Interviewer: What chemical problem does this site pose?

Designer: The target, a STAS domain-containing protein from Dactylosporangium, offers a largely helical surface where greasy side chains lie among polar ones. A binder must cover the former without stranding the latter. All structures and outcomes here are model predictions, so experiments might show different effects on binding.

Interviewer: The target sequence is: MGSDLTADREVTRGGPGPVRVTVRLRGLVDLGTQPILERALDEALAVRDVGEIEVDLSGLTLLDSTGIATILHAYRRGATRHIRVRAHGSTGMVHRVLDITGVLAVLTAED

The starting nanobody, numbered sequentially along its chain, is: QVQLQESGGGLVQPGGSLRLSCIASGRTESWFFEGWFRQVPGKERTFVSGIIWGFKFQYYVNSVKGRFTISRDRAKNTVYLQMNSLKPEDTAVYYCAALKFTLPEMYWGQGTQVTVSS

Predicted structure:
Amino acid sequence: MGSDLTADREVTRGGPGPVRVTVRLRGLVDLGTQPILERALDEALAVRDVGEIEVDLSGLTLLDSTGIATILHAYRRGATRHIRVRAHGSTGMVHRVLDITGVLAVLTAED
Amino acid sequence: QVQLQESGGGLVQPGGSLRLSCIASGRTESWFFEGWFRQVPGKERTFVSGIIWGFKFQYYVNSVKGRFTISRDRAKNTVYLQMNSLKPEDTAVYYCAALKFTLPEMYWGQGTQVTVSS
Repeated sequence: MGSDLTADREVTRGGPGPVRVTVRLRGLVDLGTQPILERALDEALAVRDVGEIEVDLSGLTLLDSTGIATILHAYRRGATRHIRVRAHGSTGMVHRVLDITGVLAVLTAED
Repeated sequence: QVQLQESGGGLVQPGGSLRLSCIASGRTESWFFEGWFRQVPGKERTFVSGIIWGFKFQYYVNSVKGRFTISRDRAKNTVYLQMNSLKPEDTAVYYCAALKFTLPEMYWGQGTQVTVSS
């Protein structure tokens, strides 16, 4: 039951752009699993020289208000440190909620 | 039946300020999302600012960050958009919107005109 959400981190260095961290999510984000998501985002923000964090939502079947707030909090924390936090890959109801609330527009903005 | 009503629009010079209000009437609901969108004639309605309830996170489209502040007065069932340092490109009809926790159906107000012109 504590494995209802998995978060896998991939760090990309040595390319022409800033250090990028990809956080791949699979499963469900709700009140019970939110600490797993929060820890994964905290760890991504702590990666040395990170400039971009990409949250891959393609494996999620549920993202509730707790999860959306957690991602937005990481987005805001990243912005104060010049770290771009974005998200992609949402489908189904997850995508619909992110889209109609404007969260998707914020998390996919190019600056 | 829940109805949303905006107020506070008007004509203002560049650099000026306006405060929009959105009052919800009818049966009280727990909102997942409350926010503001705007529409320029001939274009799609676009996101301006929002609040995700339960976690008190406010967020903004990049073009308004630092100039606009969204807030809520729970006792009055009112959401505000404080708009400072207004620019001509902020000219639009502004709509408030709300989304329930239980249904992904957006409730919309009727809109209020904001015109920023010298």

What does Ile52Thr do in the binder's CDR2?

Designer: Ile52 rests against the target's Ile68. The mutant ranks worse, with no reliable placement. A smaller, polar side chain probably suits that greasy neighbor poorly.

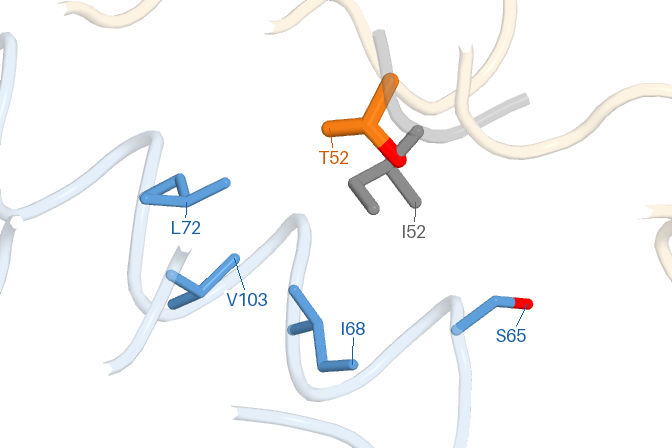
Ile52Thr near Ile68 and Leu72, with old side chains gray, new ones orange and target residues blue. Throughout, dashed lines are the polar contacts of just the one model drawn; the text follows the consensus of the predictions, so the two can differ.

Interviewer: And Phe57Arg?

Designer: Phe57 lies across the target's Ala69, His73 and Arg76. Computed binding drops sharply, and the pose is uncertain. Arginine removes the ring and may bring positive charge too near Arg76.

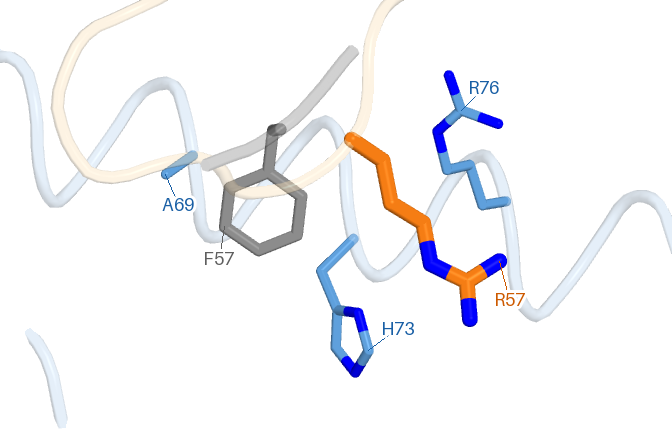
Phe57Arg beside Ala69, His73 and Arg76.

Interviewer: What about Ile52Asn/Phe55Arg?

Designer: Ile52 meets the target's Ile68, and Phe55 its Thr66 and Ala69. The predicted loss is large, with no dependable arrangement. Both substitutions sacrifice nonpolar surface, a plausible cause.

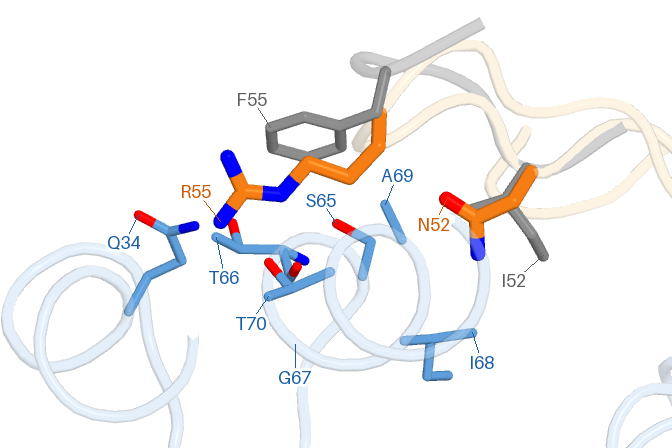
Ile52Asn/Phe55Arg overlaid on the earlier pose, near Thr66, Ile68 and Ala69.

Interviewer: How does Phe33Ala/Ile52Phe fare?

Designer: Phe33, in CDR1, touches the target's Thr101, while Ile52 touches Ile68. The calculation strongly disfavors the pair and cannot place it convincingly. Alanine may leave a hollow, or the new ring may crowd the helix.

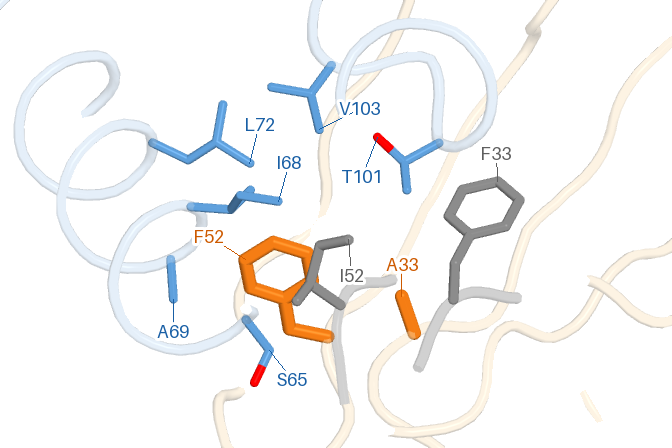
Phe33Ala/Ile52Phe near Ile68 and Thr101.

Interviewer: What happens with Phe55Leu?

Designer: Phe55 covers the target's Thr66 and Ala69. This is a predicted gain and becomes the running best. Leucine keeps the Ala69 contact, suggesting that a side chain smaller than phenylalanine fits more comfortably.

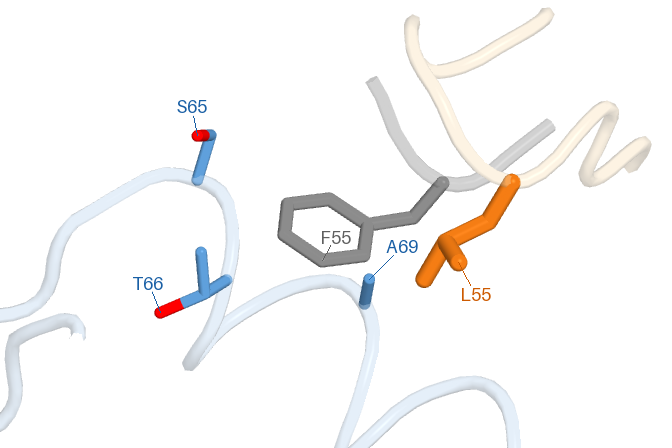
Phe55Leu beside Ser65, Thr66 and Ala69.

Interviewer: And Phe57Leu/Leu99Ile/Pro104Thr?

Designer: Phe57 now meets the target's Leu72, His73 and Arg76. In CDR3, Leu99 touches Ile100, while Pro104 touches Met93 and hydrogen-bonds through its backbone to Arg96. The modelled interaction gets weaker. Ile99 retains its partner, but Leu57 loses His73 and Thr104 has no lasting contact. Those losses apparently outweigh new packing by the binder's Leu103.

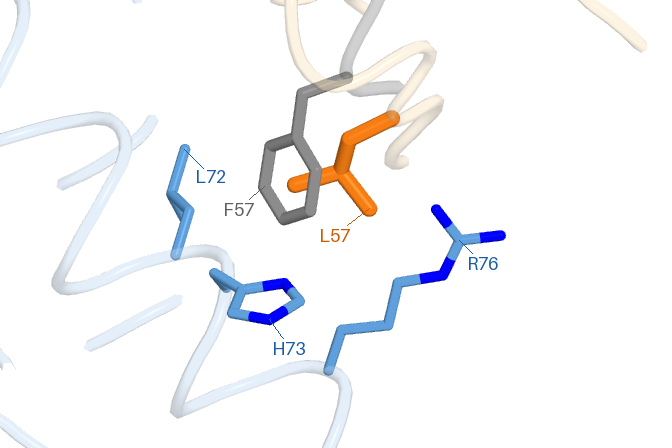
Phe57Leu beside Leu72, His73 and Arg76.

Interviewer: What of Phe32Leu/Phe101Leu?

Designer: Phe32 contacts the target's Ser65 and Ile68, and the binder's Phe101 grazes Ser65. Computed binding goes down. Leu32 keeps only Ser65 and Leu101 has no steady partner, so reduced coverage may be responsible.

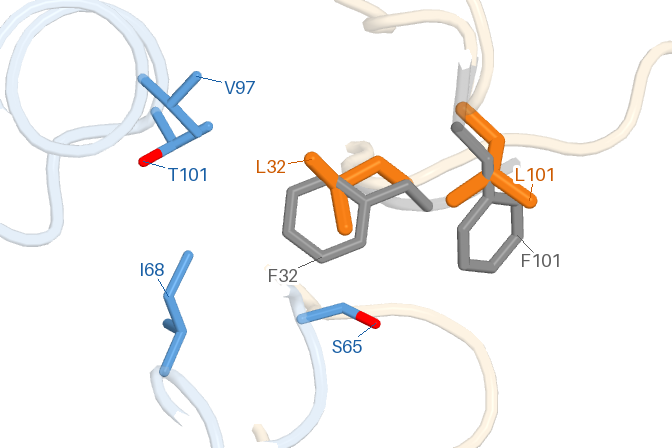
Phe32Leu/Phe101Leu near Ser65 and Ile68.

Interviewer: How about Leu99Val/Met106Gln?

Designer: Both original residues lean on the target's Ile100. The calculation favors this mutant, making it the running best. Both replacements keep that contact, Gln106 adds a hydrogen bond to Ile100's backbone, and the binder's framework Phe47 reaches Ala105. The added bond may help, though neither substitution is isolated.

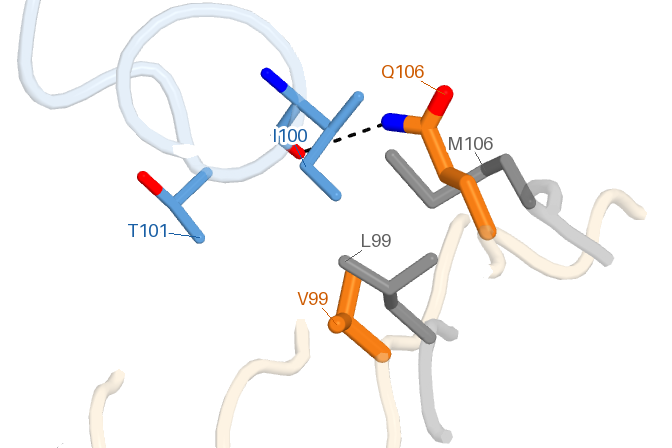
Leu99Val/Met106Gln near Ile100 and Thr101.

Interviewer: What does Leu55His/Lys56Ala do?

Designer: Leu55 now sits against the target's Leu72 and His73, while Lys56 has no regular partner. The ranking is essentially unchanged, so the running best stays. His55 contacts Ser65, Thr66 and Ala69, hydrogen-bonding to Ser65, and Ala56 remains unengaged. Contacts come and go elsewhere, perhaps balancing out.

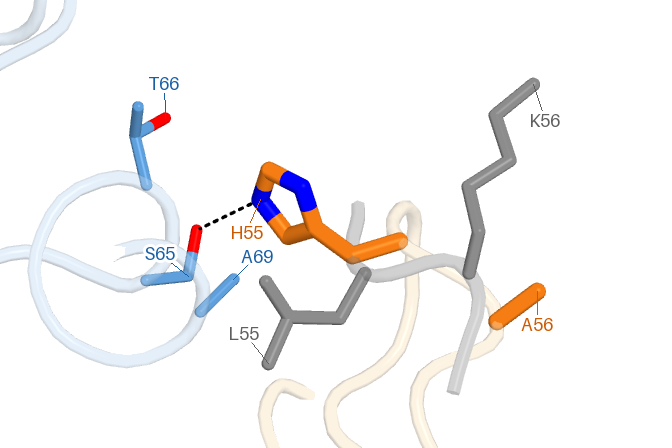
Leu55His/Lys56Ala near Ser65, Thr66 and Ala69, with the old binder overlaid on the new pose.

Interviewer: And Phe33Trp/Ile52Val/Phe57Tyr?

Designer: Phe33 meets the target's Thr101, Ile52 brushes Ile68, Leu72 and Val103, and Phe57 covers Leu72 and Arg76. The mutant ranks much worse. Trp33 gains a hydrogen bond to Thr101's backbone, but Val52 shifts to Ser65, and Tyr57 to Ala69 and His73. The binder's Leu55 also leaves Leu72, so uncovering that leucine may be costly.

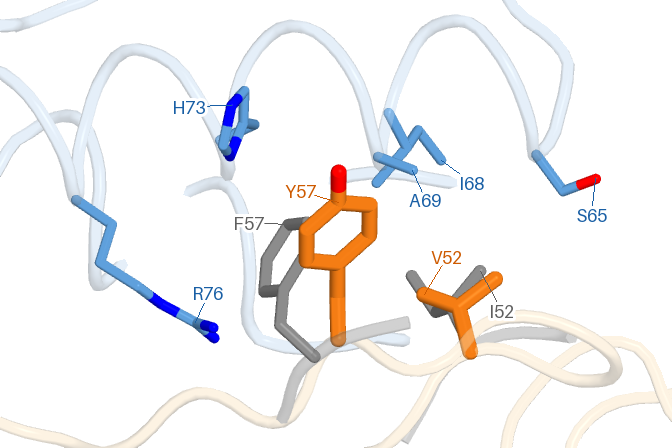
Ile52Val/Phe57Tyr near Ser65, Ala69 and His73, with the old binder overlaid on the new pose.

Interviewer: Does Gln58Glu matter?

Designer: Gln58 has no persistent target contact here. Computed binding stays about level, and the substitution is not kept. Glutamate finds no partner either, which probably explains the indifference.

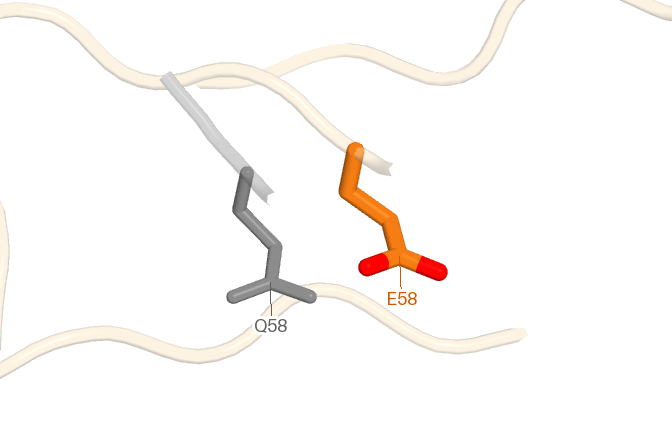
Gln58Glu, with no target residue near enough to draw.

Interviewer: What about Phe57Leu/Tyr59Asp/Phe101Leu?

Designer: Phe57 covers the target's Leu72 and Arg76, and Phe101 skims Ser65. Tyr59 contacts Leu72, Val103 and Val106 and hydrogen-bonds to Thr101's backbone. A large predicted loss follows, without a trustworthy pose. Among other possible costs, aspartate puts charge by a greasy patch and lacks tyrosine's reach.

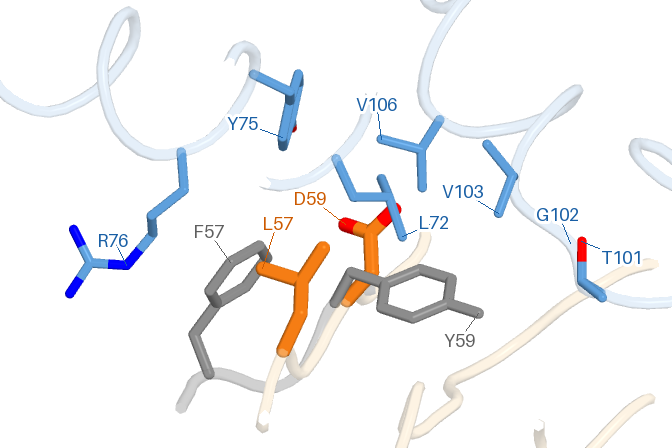
Phe57Leu/Tyr59Asp overlaid on the earlier pose, near Leu72, Arg76 and Val103.

Interviewer: And Phe57Ile/Tyr59Glu?

Designer: Both rings share the target's Leu72, with Tyr59 also bonding to Thr101's backbone. The modelled interaction gets far weaker, and placement is unresolved. Glutamate is longer than aspartate but presumably still a poor cover for hydrophobic surface, and the ring at 57 is gone too.

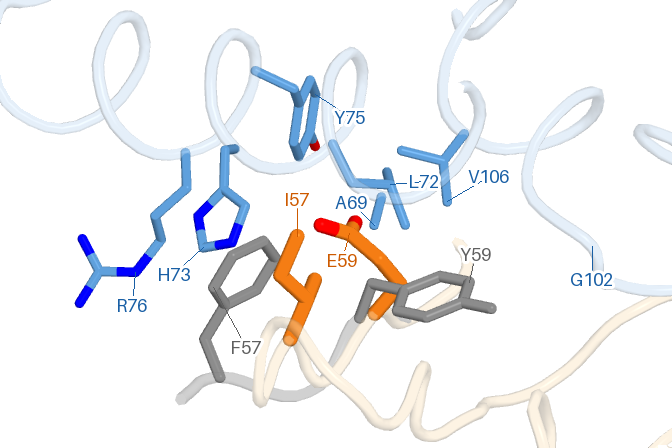
Phe57Ile/Tyr59Glu overlaid on the earlier pose, near Leu72, Arg76 and Val106.

Interviewer: How does Trp53Val/Leu55His fare?

Designer: Trp53 makes no sustained target contact, while Leu55 touches Leu72 and His73. Computed binding goes up, giving a new running best. His55 lies against the target's Ser65, Thr66 and Ala69, the binder's Ile52 settles on Ile68, and Gln58's backbone bonds to Arg76. Since His55 with Ala56 is neutral, Val53 may help indirectly, but it has no steady contact to explain this.

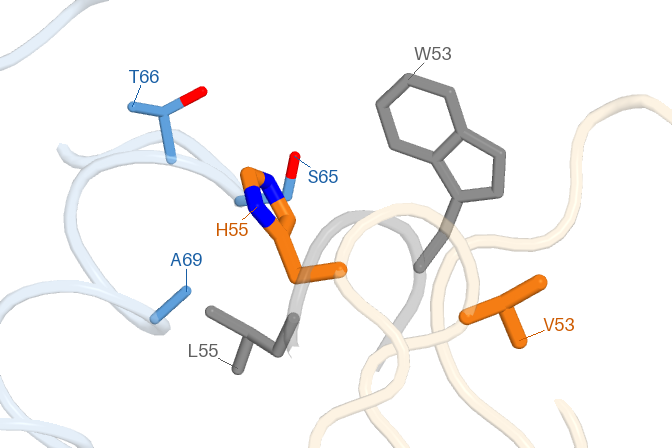
Trp53Val/Leu55His near Ser65, Thr66 and Ala69, with the old binder overlaid on the new pose.

Interviewer: What happens with Ile52Pro/Phe57Pro?

Designer: Ile52 meets the target's Ile68, and Phe57 spans Leu72, His73 and Arg76. The pair is heavily disfavored by the calculation. Pro52 only skims Leu72, and Pro57 touches Ala69 and Leu72. Proline may distort CDR2, since the binder also loses His55's contact with Ser65 and Gln58's bond to Arg76.

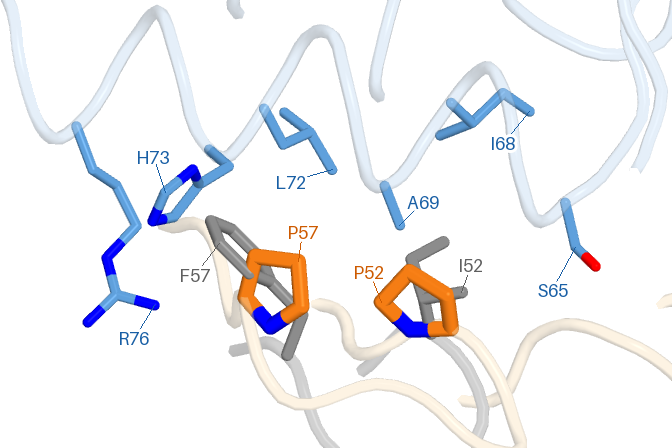
Ile52Pro/Phe57Pro near Ile68, Leu72 and Arg76.

Interviewer: And Phe57Ile/Tyr59Asn?

Designer: Phe57 spans that same stretch, while Tyr59 touches the target's Leu72 and Val103 and bonds to Thr101's backbone. Computed binding falls steeply, with no credible pose. Asparagine is neutral, so losing the rings seems damaging even without added charge.

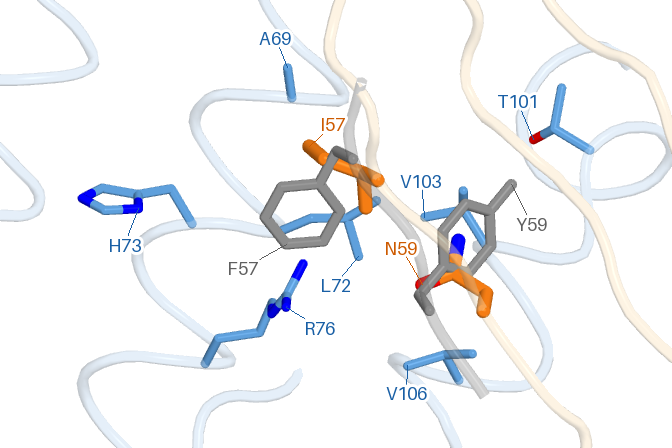
Phe57Ile/Tyr59Asn near Leu72, Thr101 and Val103.

Interviewer: What of Phe57Trp/Val99Ala?

Designer: Phe57 covers the target's Leu72, His73 and Arg76, and Val99 touches Ile100. This mutant ranks worse. Trp57 trades Leu72 for Ala69, while Ala99 still meets Ile100 with less surface. Either could loosen the fit.

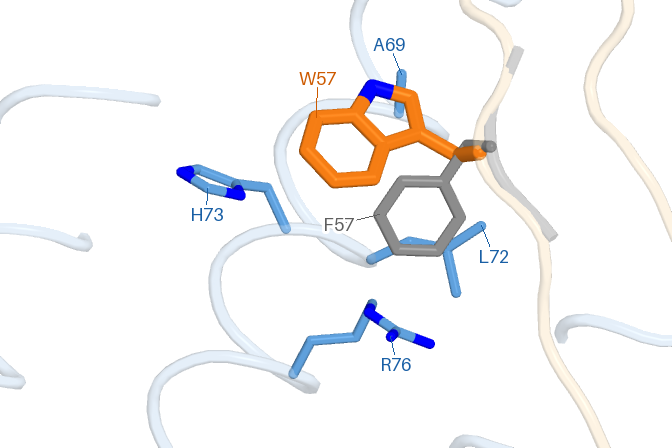
Phe57Trp beside Ala69, Leu72, His73 and Arg76.

Interviewer: How about His55Phe/Gln58Leu/Gln106Lys?

Designer: His55 contacts the target's Ser65, Thr66 and Ala69, Gln58's backbone bonds to Arg76, and Gln106 touches and bonds to Ile100. The result is a predicted loss. The replacements preserve all these contacts, though the binder's Pro104 leaves Met93, so the contacts explain little.

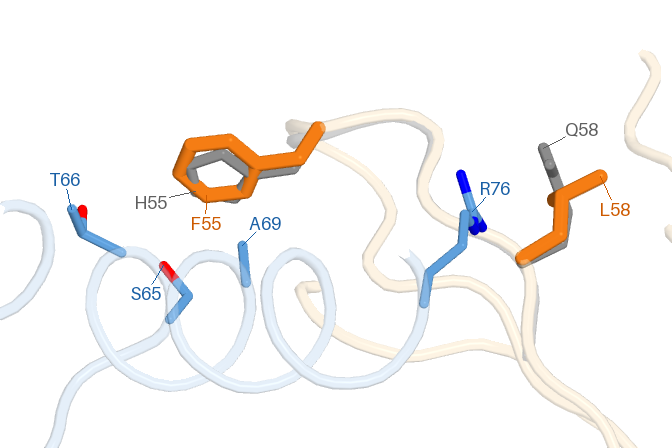
His55Phe/Gln58Leu near Ser65, Ala69 and Arg76.

Interviewer: And Phe32Leu/Ile52Leu/Pro104Leu?

Designer: Phe32 touches the target's Ser65, Val97 and Thr101, Ile52 its Ile68, and Pro104 its Met93 and Val97. The modelled interaction gets stronger, and this becomes the running best. Leu32 gives up Val97, Leu52 adds Ala69, and Leu104 covers Met93, Val97 and Ile100 while its backbone bonds to Arg96. His55 gains hydrogen bonds to Ser65, though Gln106 loses its bond to Ile100. Fuller nonpolar packing may explain the gain, but the substitutions share the credit.

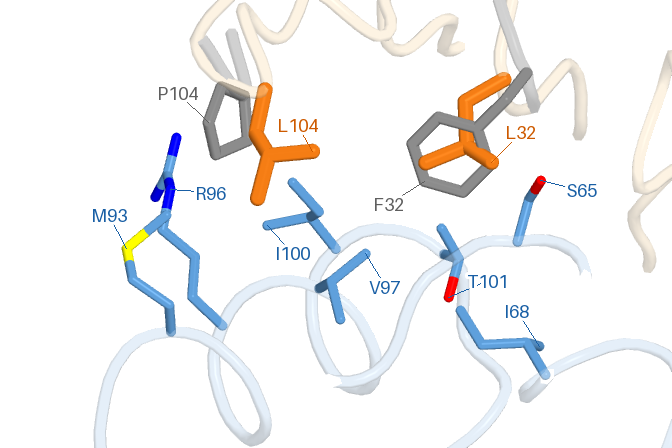
Phe32Leu/Pro104Leu near Ser65, Met93, Val97 and Ile100.

Interviewer: Which design is best overall?

Designer: That last mutant, which ranks far better than the start and has a confidently predicted interface. It carries Phe32Leu/Ile52Leu/Trp53Val/Phe55His/Leu99Val/Pro104Leu/Met106Gln.

Its sequence is: QVQLQESGGGLVQPGGSLRLSCIASGRTESWLFEGWFRQVPGKERTFVSGILVGHKFQYYVNSVKGRFTISRDRAKNTVYLQMNSLKPEDTAVYYCAAVKFTLLEQYWGQGTQVTVSS

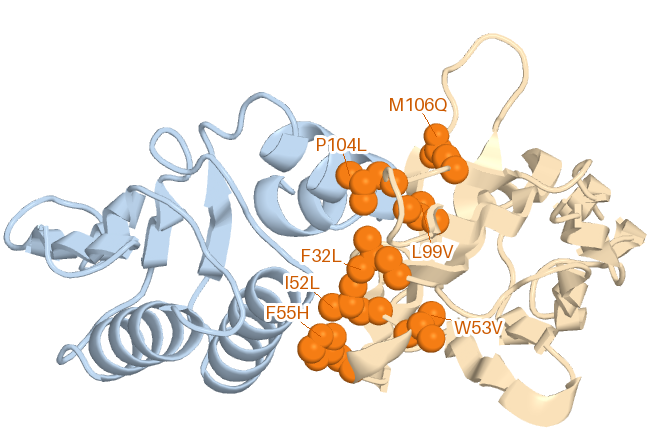
The final complex, with the target pale blue, the binder pale orange and changed side chains as orange spheres.

Interviewer: So what does this target want from a binder?

Designer: The predictions favor keeping Phe57 over the target's Leu72, His73 and Arg76, and Tyr59 against Leu72 and Val103, bonded to Thr101's backbone. Every mutant replacing either ranks worse, although Tyr59 is never changed alone. The binder's Phe33 and Phe47 maintain packing from Thr101 to Val106.

Around these rings, the calculation prefers aliphatic side chains: leucine at 52 against the target's Ile68, leucine at 104 over Met93 and Val97, and valine at 99 beside Gln106 on Ile100. Histidine at 55 suits the polar edge at Ser65. Most of these preferences come from combined substitutions. The predictions argue against polar residues at 52, charge at 57 or 59, paired prolines in CDR2, and trading hydrophobic coverage for an extra hydrogen bond.